The target is a helix-turn-helix protein from Eubacteriales.

Target sequence: MTFPDRLHHLRTAQKITIPQLSIKVGIHENTLRLYERGKADPRSFILCCLADYFHVTTDYLLGRSDKKC

Starting nanobody (VHH) binder, numbered sequentially along the chain: QVQLQESGGGLVQAGGSLRLSCAASGRTIRDYAMGWFRQAPGKEREFVAAITGIAGYTYDADSVKGRFAISRDNAKNTVYLQMNSLKPEDTAVYYCAAARGVSDPDDPSSYNYWGQGTQVTVSS

The predicted pose of the binder on its target:
Amino acid sequence: MTFPDRLHHLRTAQKITIPQLSIKVGIHENTLRLYERGKADPRSFILCCLADYFHVTTDYLLGRSDKKC
Amino acid sequence: QVQLQESGGGLVQAGGSLRLSCAASGRTIRDYAMGWFRQAPGKEREFVAAITGIAGYTYDADSVKGRFAISRDNAKNTVYLQMNSLKPEDTAVYYCAAARGVSDPDDPSSYNYWGQGTQVTVSS
Repeated sequence: MTFPDRLHHLRTAQKITIPQLSIKVGIHENTLRLYERGKADPRSFILCCLADYFHVTTDYLLGRSDKKC
Repeated sequence: QVQLQESGGGLVQAGGSLRLSCAASGRTIRDYAMGWFRQAPGKEREFVAAITGIAGYTYDADSVKGRFAISRDNAKNTVYLQMNSLKPEDTAVYYCAAARGVSDPDDPSSYNYWGQGTQVTVSS
């Protein structure tokens, strides 16, 4: 599973919309949509922020590991 | 419309501390991305620190990591920059910036609203 799919899965598992995630993390809605569509890659700042929000490792979020923690 | 006013700048000796304030009006900033940038004469505007989202995720430039801390007081609608262990290289005009969300917290083009700036001068 790649980063776009993992981000989508983590967000939908919390049952929140892209606008709701945007408010929680402070990343623009359009940017989050591009991440989930695989049309943009997050910089390390953003990757760490998303990993912290979802309480997962950056390796999990990137698909380098199947272990969330 | 958000209006930003920086304060707390001044002259300080190297090794000293200052706390900058950025008072916001017009809208509550609880869910805004807020950033501090600085610009020394003859140099490009440089990212310092940012705080984003309702939970307040923070980002620091490598040049200030461990020395500066951004924080937010939602009750006062104000963002702060605590600056410790100041160096002459920290001398600059410090600007507060805001946006409802950022593409990148360290990119000035992500921010829609800017203050007028406050001068910080660090003497050796």

All structures and effects on binding described here are computed estimates that have not been tested by experiment.

In step 1, binding with D106R is predicted to worsen. Asp106, in the binder's CDR3 loop, forms a salt bridge with target Arg43 and rests against target Phe45. Arginine keeps the contact with the ring but loses the salt bridge, and placing one positive charge near another probably adds to the cost. The starting design is retained.

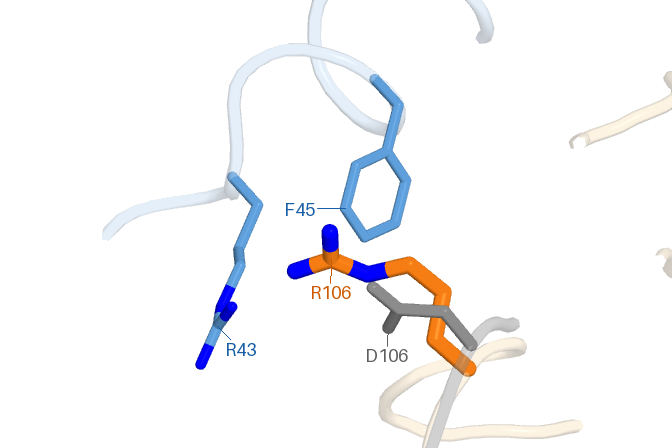
The D106R substitution, with the old side chain in gray, the new one in orange, and target Arg43 and Phe45 in blue. Only one of the repeated predictions is pictured each time, with dashes for its possible hydrogen bonds; the text follows the consensus of the predictions, so the two can differ.

In step 2, according to the prediction, the T52R/A55N/A99S variant binds far worse than the starting design and is set aside. In the binder's CDR2, Thr52 hydrogen-bonds to the backbone of target Val25 and lies against Gly26, while Ala55 grazes target Lys24. Binder Ala99, in CDR3, has no consistent contact. The variant cannot be placed reliably on the target. A long arginine may not fit where threonine sat, but the three effects cannot be separated.

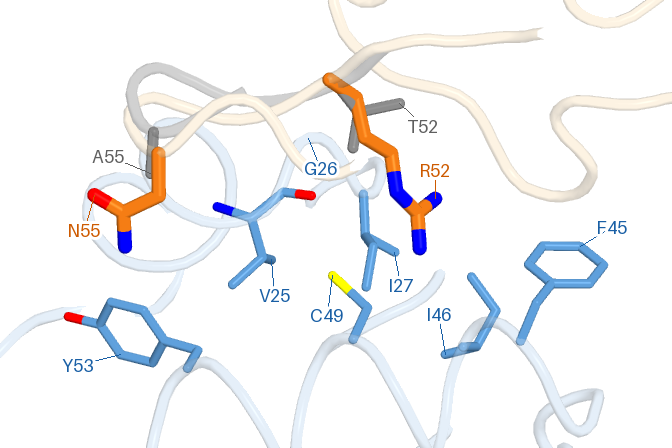
T52R and A55N, shown with target residues including Val25, Gly26 and Phe45.

For this binder, Y57R/V102T in step 3 is expected to hinder binding severely, and the pair is dropped. Tyr57 in CDR2 lies against target Val25, Cys49 and Tyr53, and Val102 in CDR3 makes main-chain hydrogen bonds with target Gly26 and His28. No dependable arrangement emerges for the variant. A charge may be unwelcome on the largely nonpolar patch under Tyr57, although the threonine could also contribute.

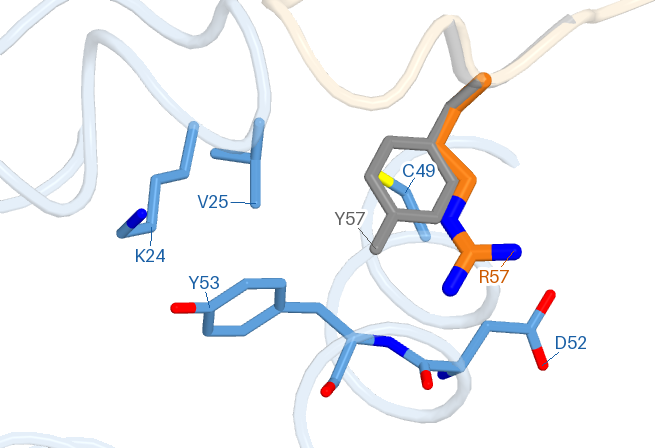
Y57R, shown with target residues including Val25, Cys49 and Tyr53.

If G53Y is introduced, as in step 4, the predicted result is a large impairment. Gly53 in CDR2 skims the target stretch from Ile23 to Gly26, and with tyrosine there the binding geometry becomes uncertain. Glycine fits tight spaces and adopts backbone angles that other residues resist, and either property could matter here. It stays in place.

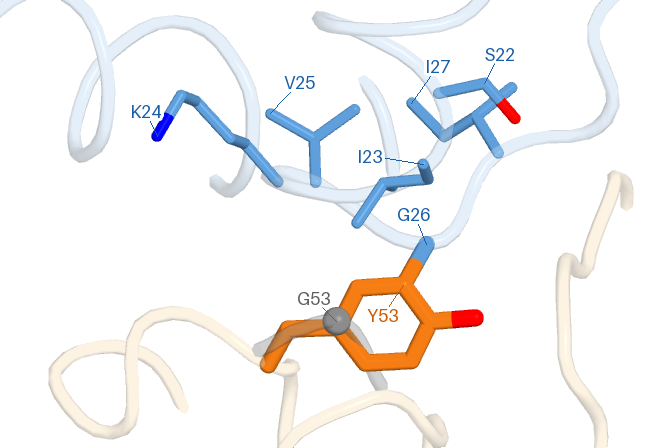
G53Y beside the target segment from Ser22 to Ile27.

In step 5, modeled binding with S103Y worsens sharply, so serine is kept. The hydroxyl of Ser103 in CDR3 hydrogen-bonds to target Thr31, whereas the variant has no well-defined position on the target. Tyrosine also carries a hydroxyl, but at the far end of a large ring, probably too far out to serve the same partner.

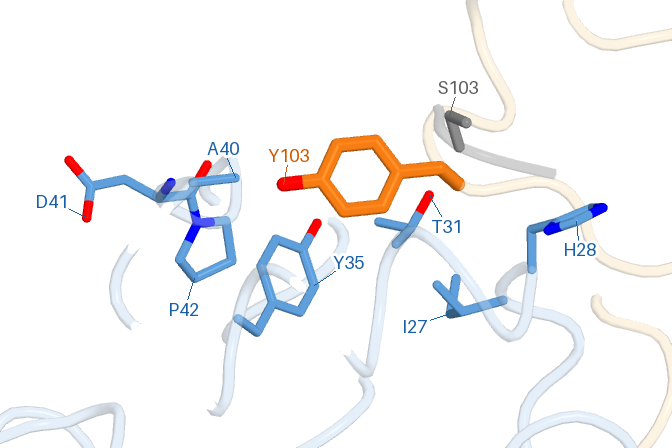
S103Y laid onto the earlier design's pose, with target residues including His28, Thr31 and Tyr35.

The prediction for step 6 has the G53I variant binding far worse than the starting design, and it is discarded. The light contact of binder Gly53 with target Ile23 through Gly26 gives way to an unresolved complex. Since a branched aliphatic side chain fares as poorly as an aromatic one, the loss of glycine itself may be the problem.

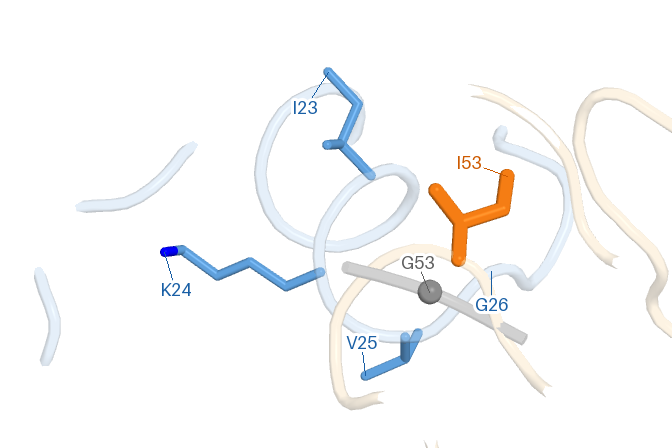
G53I superimposed on the earlier design's pose, beside target Ile23, Lys24, Val25 and Gly26.

In step 7, D104Y greatly hinders predicted binding and is not kept. Asp104 in CDR3 lies against target Arg43 and forms a salt bridge with it, while the variant's contacts cannot be assigned with confidence. Tyrosine both removes a charge and adds bulk, and this step alone cannot tell which matters more.

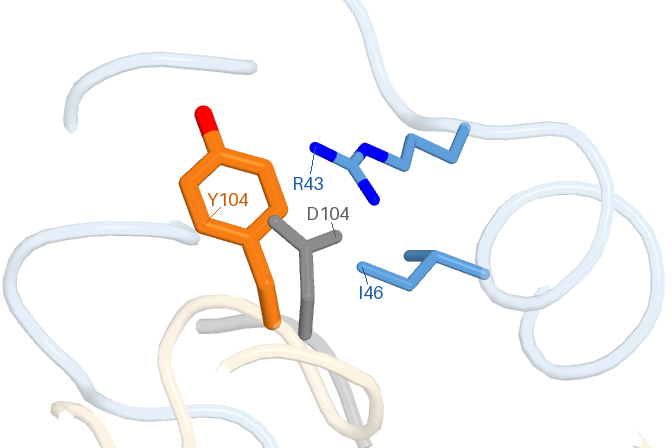
D104Y, shown with target Arg43 and Ile46.

If D106G is introduced in step 8, the computed verdict is severe impairment. Glycine removes the binder side chain that pairs with target Arg43 and touches Phe45, and no reliable complex results. Together with D106R, this suggests that the acidic group is valuable, and glycine may also loosen CDR3. The starting design remains the best so far.

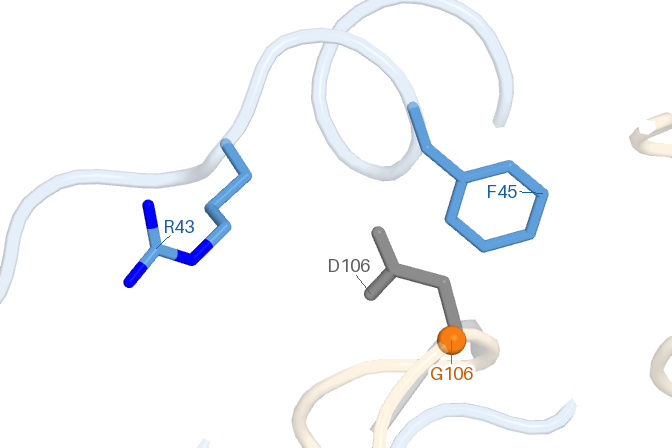
D106G, shown with target Arg43 and Phe45.

In step 9, binding with Y59L/D107T is predicted to improve, and both substitutions are carried forward. Tyr59 in CDR2 touches target Phe45 and Cys49, whereas leucine touches only Phe45. Position 107 in CDR3 has no consistent contact before or after.

Nearby, binder Thr52 moves its hydrogen bond from the backbone of target Val25 to that of Gly26 and meets Phe45. Binder Ile54 gains packing with target Lys24 but loses its main-chain bond to Ile23, and binder Tyr57 leaves target Val25. The smaller leucine may let CDR2 settle differently, though neither substitution can be credited alone.

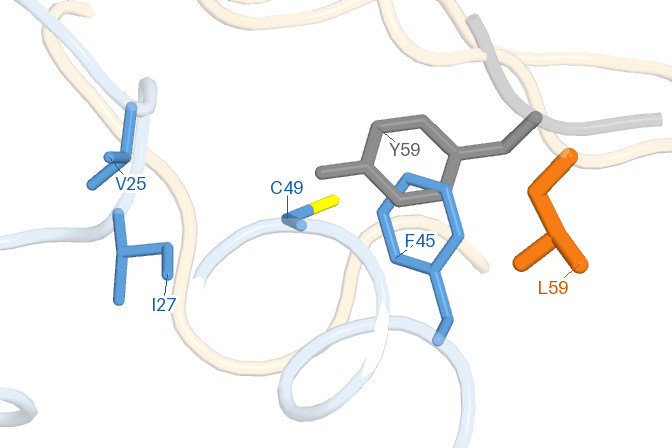
Y59L, shown with target Val25, Ile27, Phe45 and Cys49.

In step 10, according to the prediction, the T52I/Y57L variant binds worse than the best design so far and is set aside. Isoleucine at binder position 52 lies against target Val25 and Phe45 but lacks threonine's hydrogen bond to Gly26. Binder Tyr57, which by now touches target Phe45, Cys49 and Asp52 and bonds to the Tyr53 backbone, becomes a leucine touching only Val25 and Cys49. New main-chain bonds from binder Ile54 and Ala55 to target Ile23 and Lys24 apparently do not compensate.

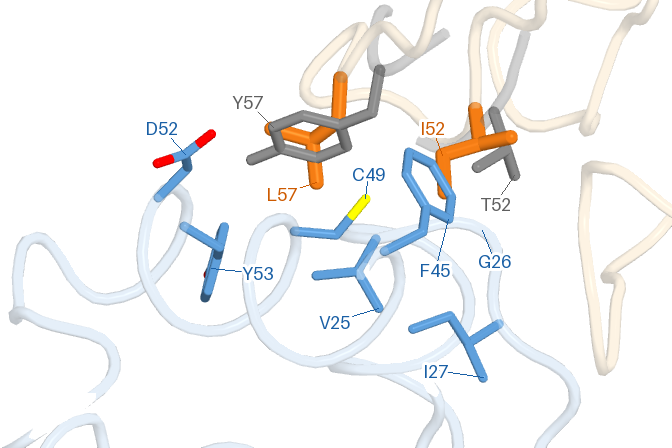
T52I and Y57L, shown with target residues including Val25, Gly26, Phe45 and Cys49.

For this binder, Y57N in step 11 is expected to help binding, and it joins the best design so far. Asparagine preserves tyrosine's contacts with target Phe45 and Cys49, and exchanges the hydrogen bond to the Tyr53 backbone for one to Asp52. A short amide seems well suited to this spot, where a nonpolar patch borders an acidic residue.

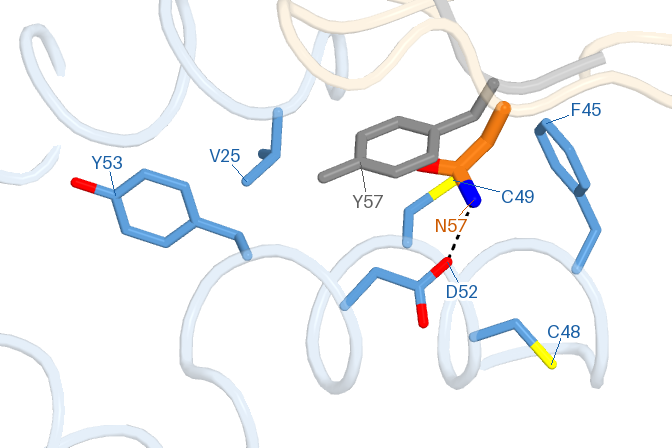
Y57N, shown with target residues including Phe45, Cys49, Asp52 and Tyr53.

If S103Y is introduced into this updated design in step 12, the forecast is again a large impairment. Binder Ser103 still hydrogen-bonds to target Thr31, and tyrosine again leaves the complex poorly defined. The intervening substitutions do not appear to have made room for a ring, so serine stays.

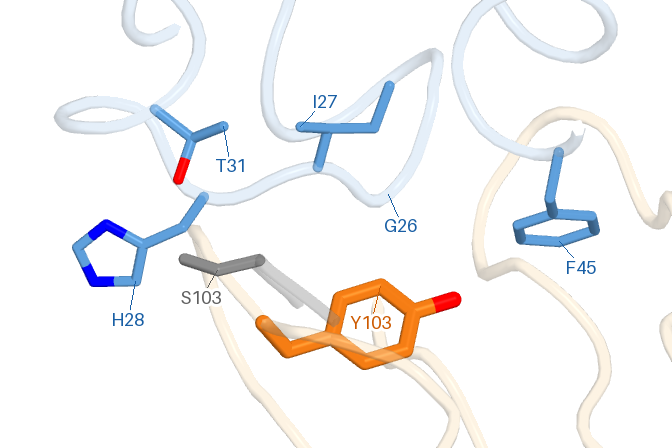
S103Y laid onto the earlier design's pose, with target residues including Ile27, His28 and Thr31.

In step 13, computed binding with R100G/G101I/P105A worsens greatly, and none is kept. In CDR3, Arg100 brushes target Ser22 and Ile23, Gly101 skims Gly26 through His28, and Pro105 rests on target Phe45. The variant finds no convincing placement. Changing glycines and a proline could reshape the loop around binder Val102 and its main-chain bonds, but no single cause is isolated.

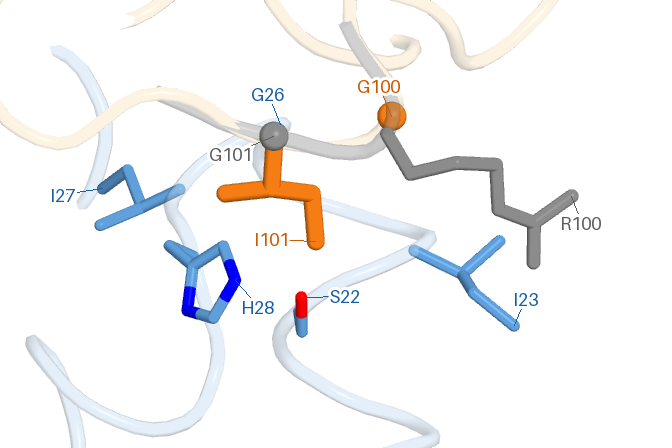
R100G and G101I superimposed on the earlier design's pose, with target Ser22, Ile23 and Gly26 through His28.

The prediction for step 14 has the N57L variant binding far worse than the best design so far, so asparagine is retained. Leucine keeps the contact with target Cys49, trades Phe45 for Val25, and cannot hydrogen-bond to Asp52. Binder Thr52 also leaves target Phe45 and shifts its bond from Gly26 to Val25, while binder Ile54 regains target Ile23. Since leucine and asparagine are broadly similar in size, the polar amide probably makes the difference.

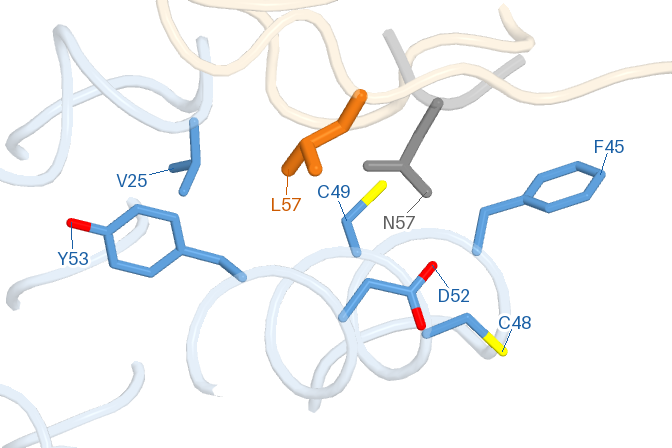
N57L, shown with target residues including Val25, Phe45, Cys49 and Asp52.

In step 15, A33T helps predicted binding and is carried forward. Ala33 in CDR1 only grazes target Gly26, whereas threonine hydrogen-bonds to its backbone. Binder Ile54 and Ala55 gain main-chain bonds to target Ile23 and Lys24, although binder Thr52 loses its bond to Gly26 and binder Asn57 its bond to target Asp52. Closer pairing with the target backbone plausibly outweighs those losses.

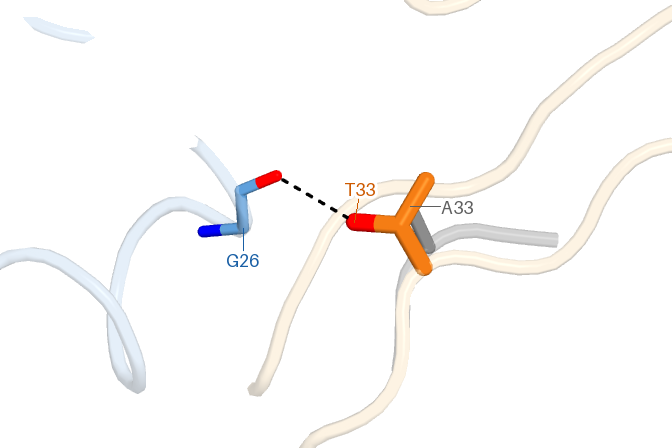
A33T, shown with target Gly26.

If T52I is introduced alone in step 16, the modeled verdict is severe impairment, and the variant is dropped. Binder Thr52 at this point bonds to the backbone of target Val25 and touches Phe45. Isoleucine lies against Gly26 and Phe45 but has no hydroxyl to offer. In this setting, the lost bond or the added bulk seems to cost more than binder Asn57 recovers by bonding to target Asp52 again.

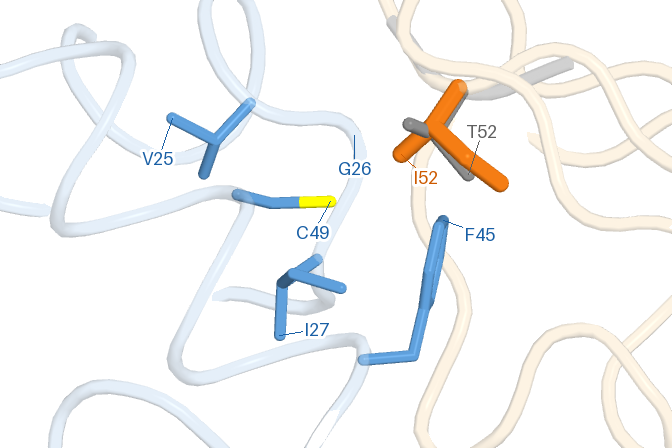
T52I, shown with target residues including Val25, Gly26 and Phe45.

In step 17, binding with T33A/T52I/A55L is predicted to improve, making this the best design so far. Binder position 33 returns to alanine and gives up its hydrogen bond to target Gly26. Binder Ile52 lacks threonine's bond to Val25 but sits against target Phe45 and Cys49. Binder Leu55 leans on target Asp52, replacing alanine's main-chain bond to Lys24. Elsewhere, binder Asn57 regains its bond to Asp52, and binder Ile54 lets go of target Ile23.

The contrast with step 16 shows that T33A, A55L or both turn an unfavorable isoleucine variant into a favorable one. They may allow CDR2 to shift toward the target helix bearing Phae45, Cys49 and Asp52.

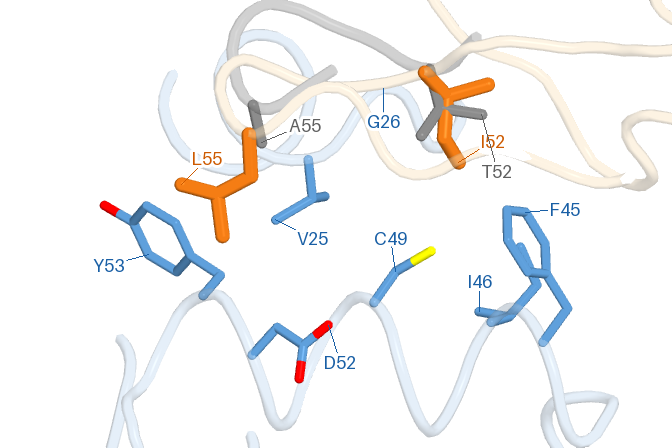
T52I and A55L, shown with target residues including Phae45, Cys49 and Asp52.

In step 18, according to the prediction, the G53K variant binds far worse than the best design so far. Binder Gly53 still skims target Lys24 through Gly26, and lysine leaves no trustworthy binding geometry. Aromatic, branched and flexible charged side chains have all fared poorly here, suggesting a need for glycine's small size or backbone freedom. Glycine is kept.

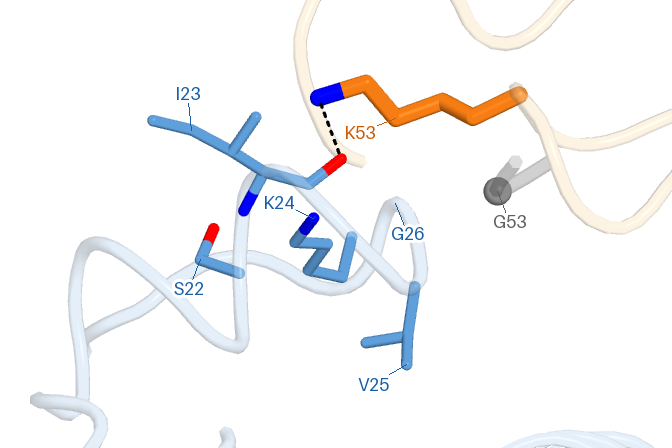
G53K beside the target segment from Ser22 to Gly26.

For this binder, D104T in step 19 is predicted to be roughly binding-neutral, and aspartate is retained. The salt bridge from binder Asp104 to target Arg43 gives way to a glancing contact, a loss that the outcome does not reflect. Binder Asp106 may be a sufficient partner for Arg43. If so, the damage from D104Y more likely comes from bulk than from lost charge, although that step uses an earlier design.

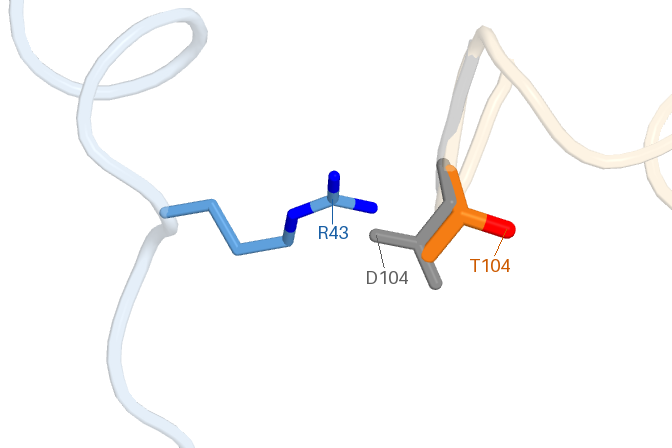
D104T, shown with target Arg43.

The best design overall comes from step 17. It carries T52I/A55L/Y57N/Y59L/D107T, has a confidently modeled interface, and is predicted to bind far better than the starting design.

Final sequence: QVQLQESGGGLVQAGGSLRLSCAASGRTIRDYAMGWFRQAPGKEREFVAAIIGILGNTLDADSVKGRFAISRDNAKNTVYLQMNSLKPEDTAVYYCAAARGVSDPDTPSSYNYWGQGTQVTVSS

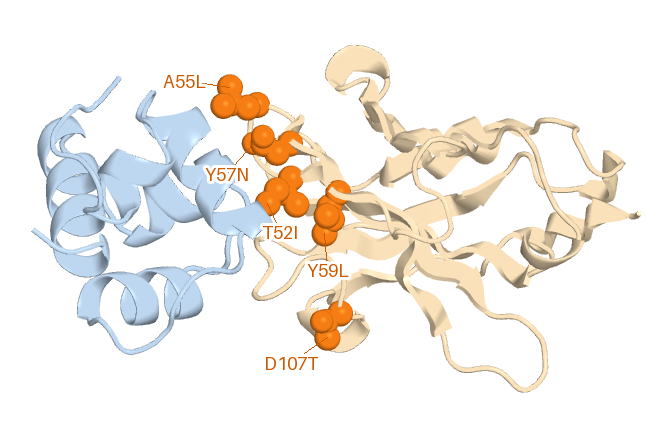
The whole final complex, with the target in pale blue, the binder in pale orange, and side chains that differ from the start as orange spheres.

Against this target, the predictions favor a binder that covers Phe45 and Cys49 with modestly sized side chains and satisfies the polar groups around them. Binder Ile52, Leu59 and Pro105 supply nonpolar contact with target Phe45, and binder Leu55 rests on target Asp52, though none of these is shown to help in isolation. At binder position 57, asparagine, which can both pack and hydrogen-bond to Asp52, is preferred to tyrosine and strongly preferred to leucine. Position 52 is best chosen together with its neighbors, since isoleucine is favored only in the combination that includes Ala33 and Leu55.

The predictions also favor a close approach to the target backbone, with binder Ile54 pairing with target Lys24, binder Val102 pairing with target Gly26 and His28, and glycine at binder position 53. In CDR3 they favor a small hydrogen-bonding serine at 103 for target Thr31 and an aspartate at 106 for target Arg43, while 104 accepts aspartate or threonine. They argue against adding a large side chain at 53, placing tyrosine at 103 or 104, removing or reversing the charge at 106, and replacing Arg100, Gly101 and Pro105 together.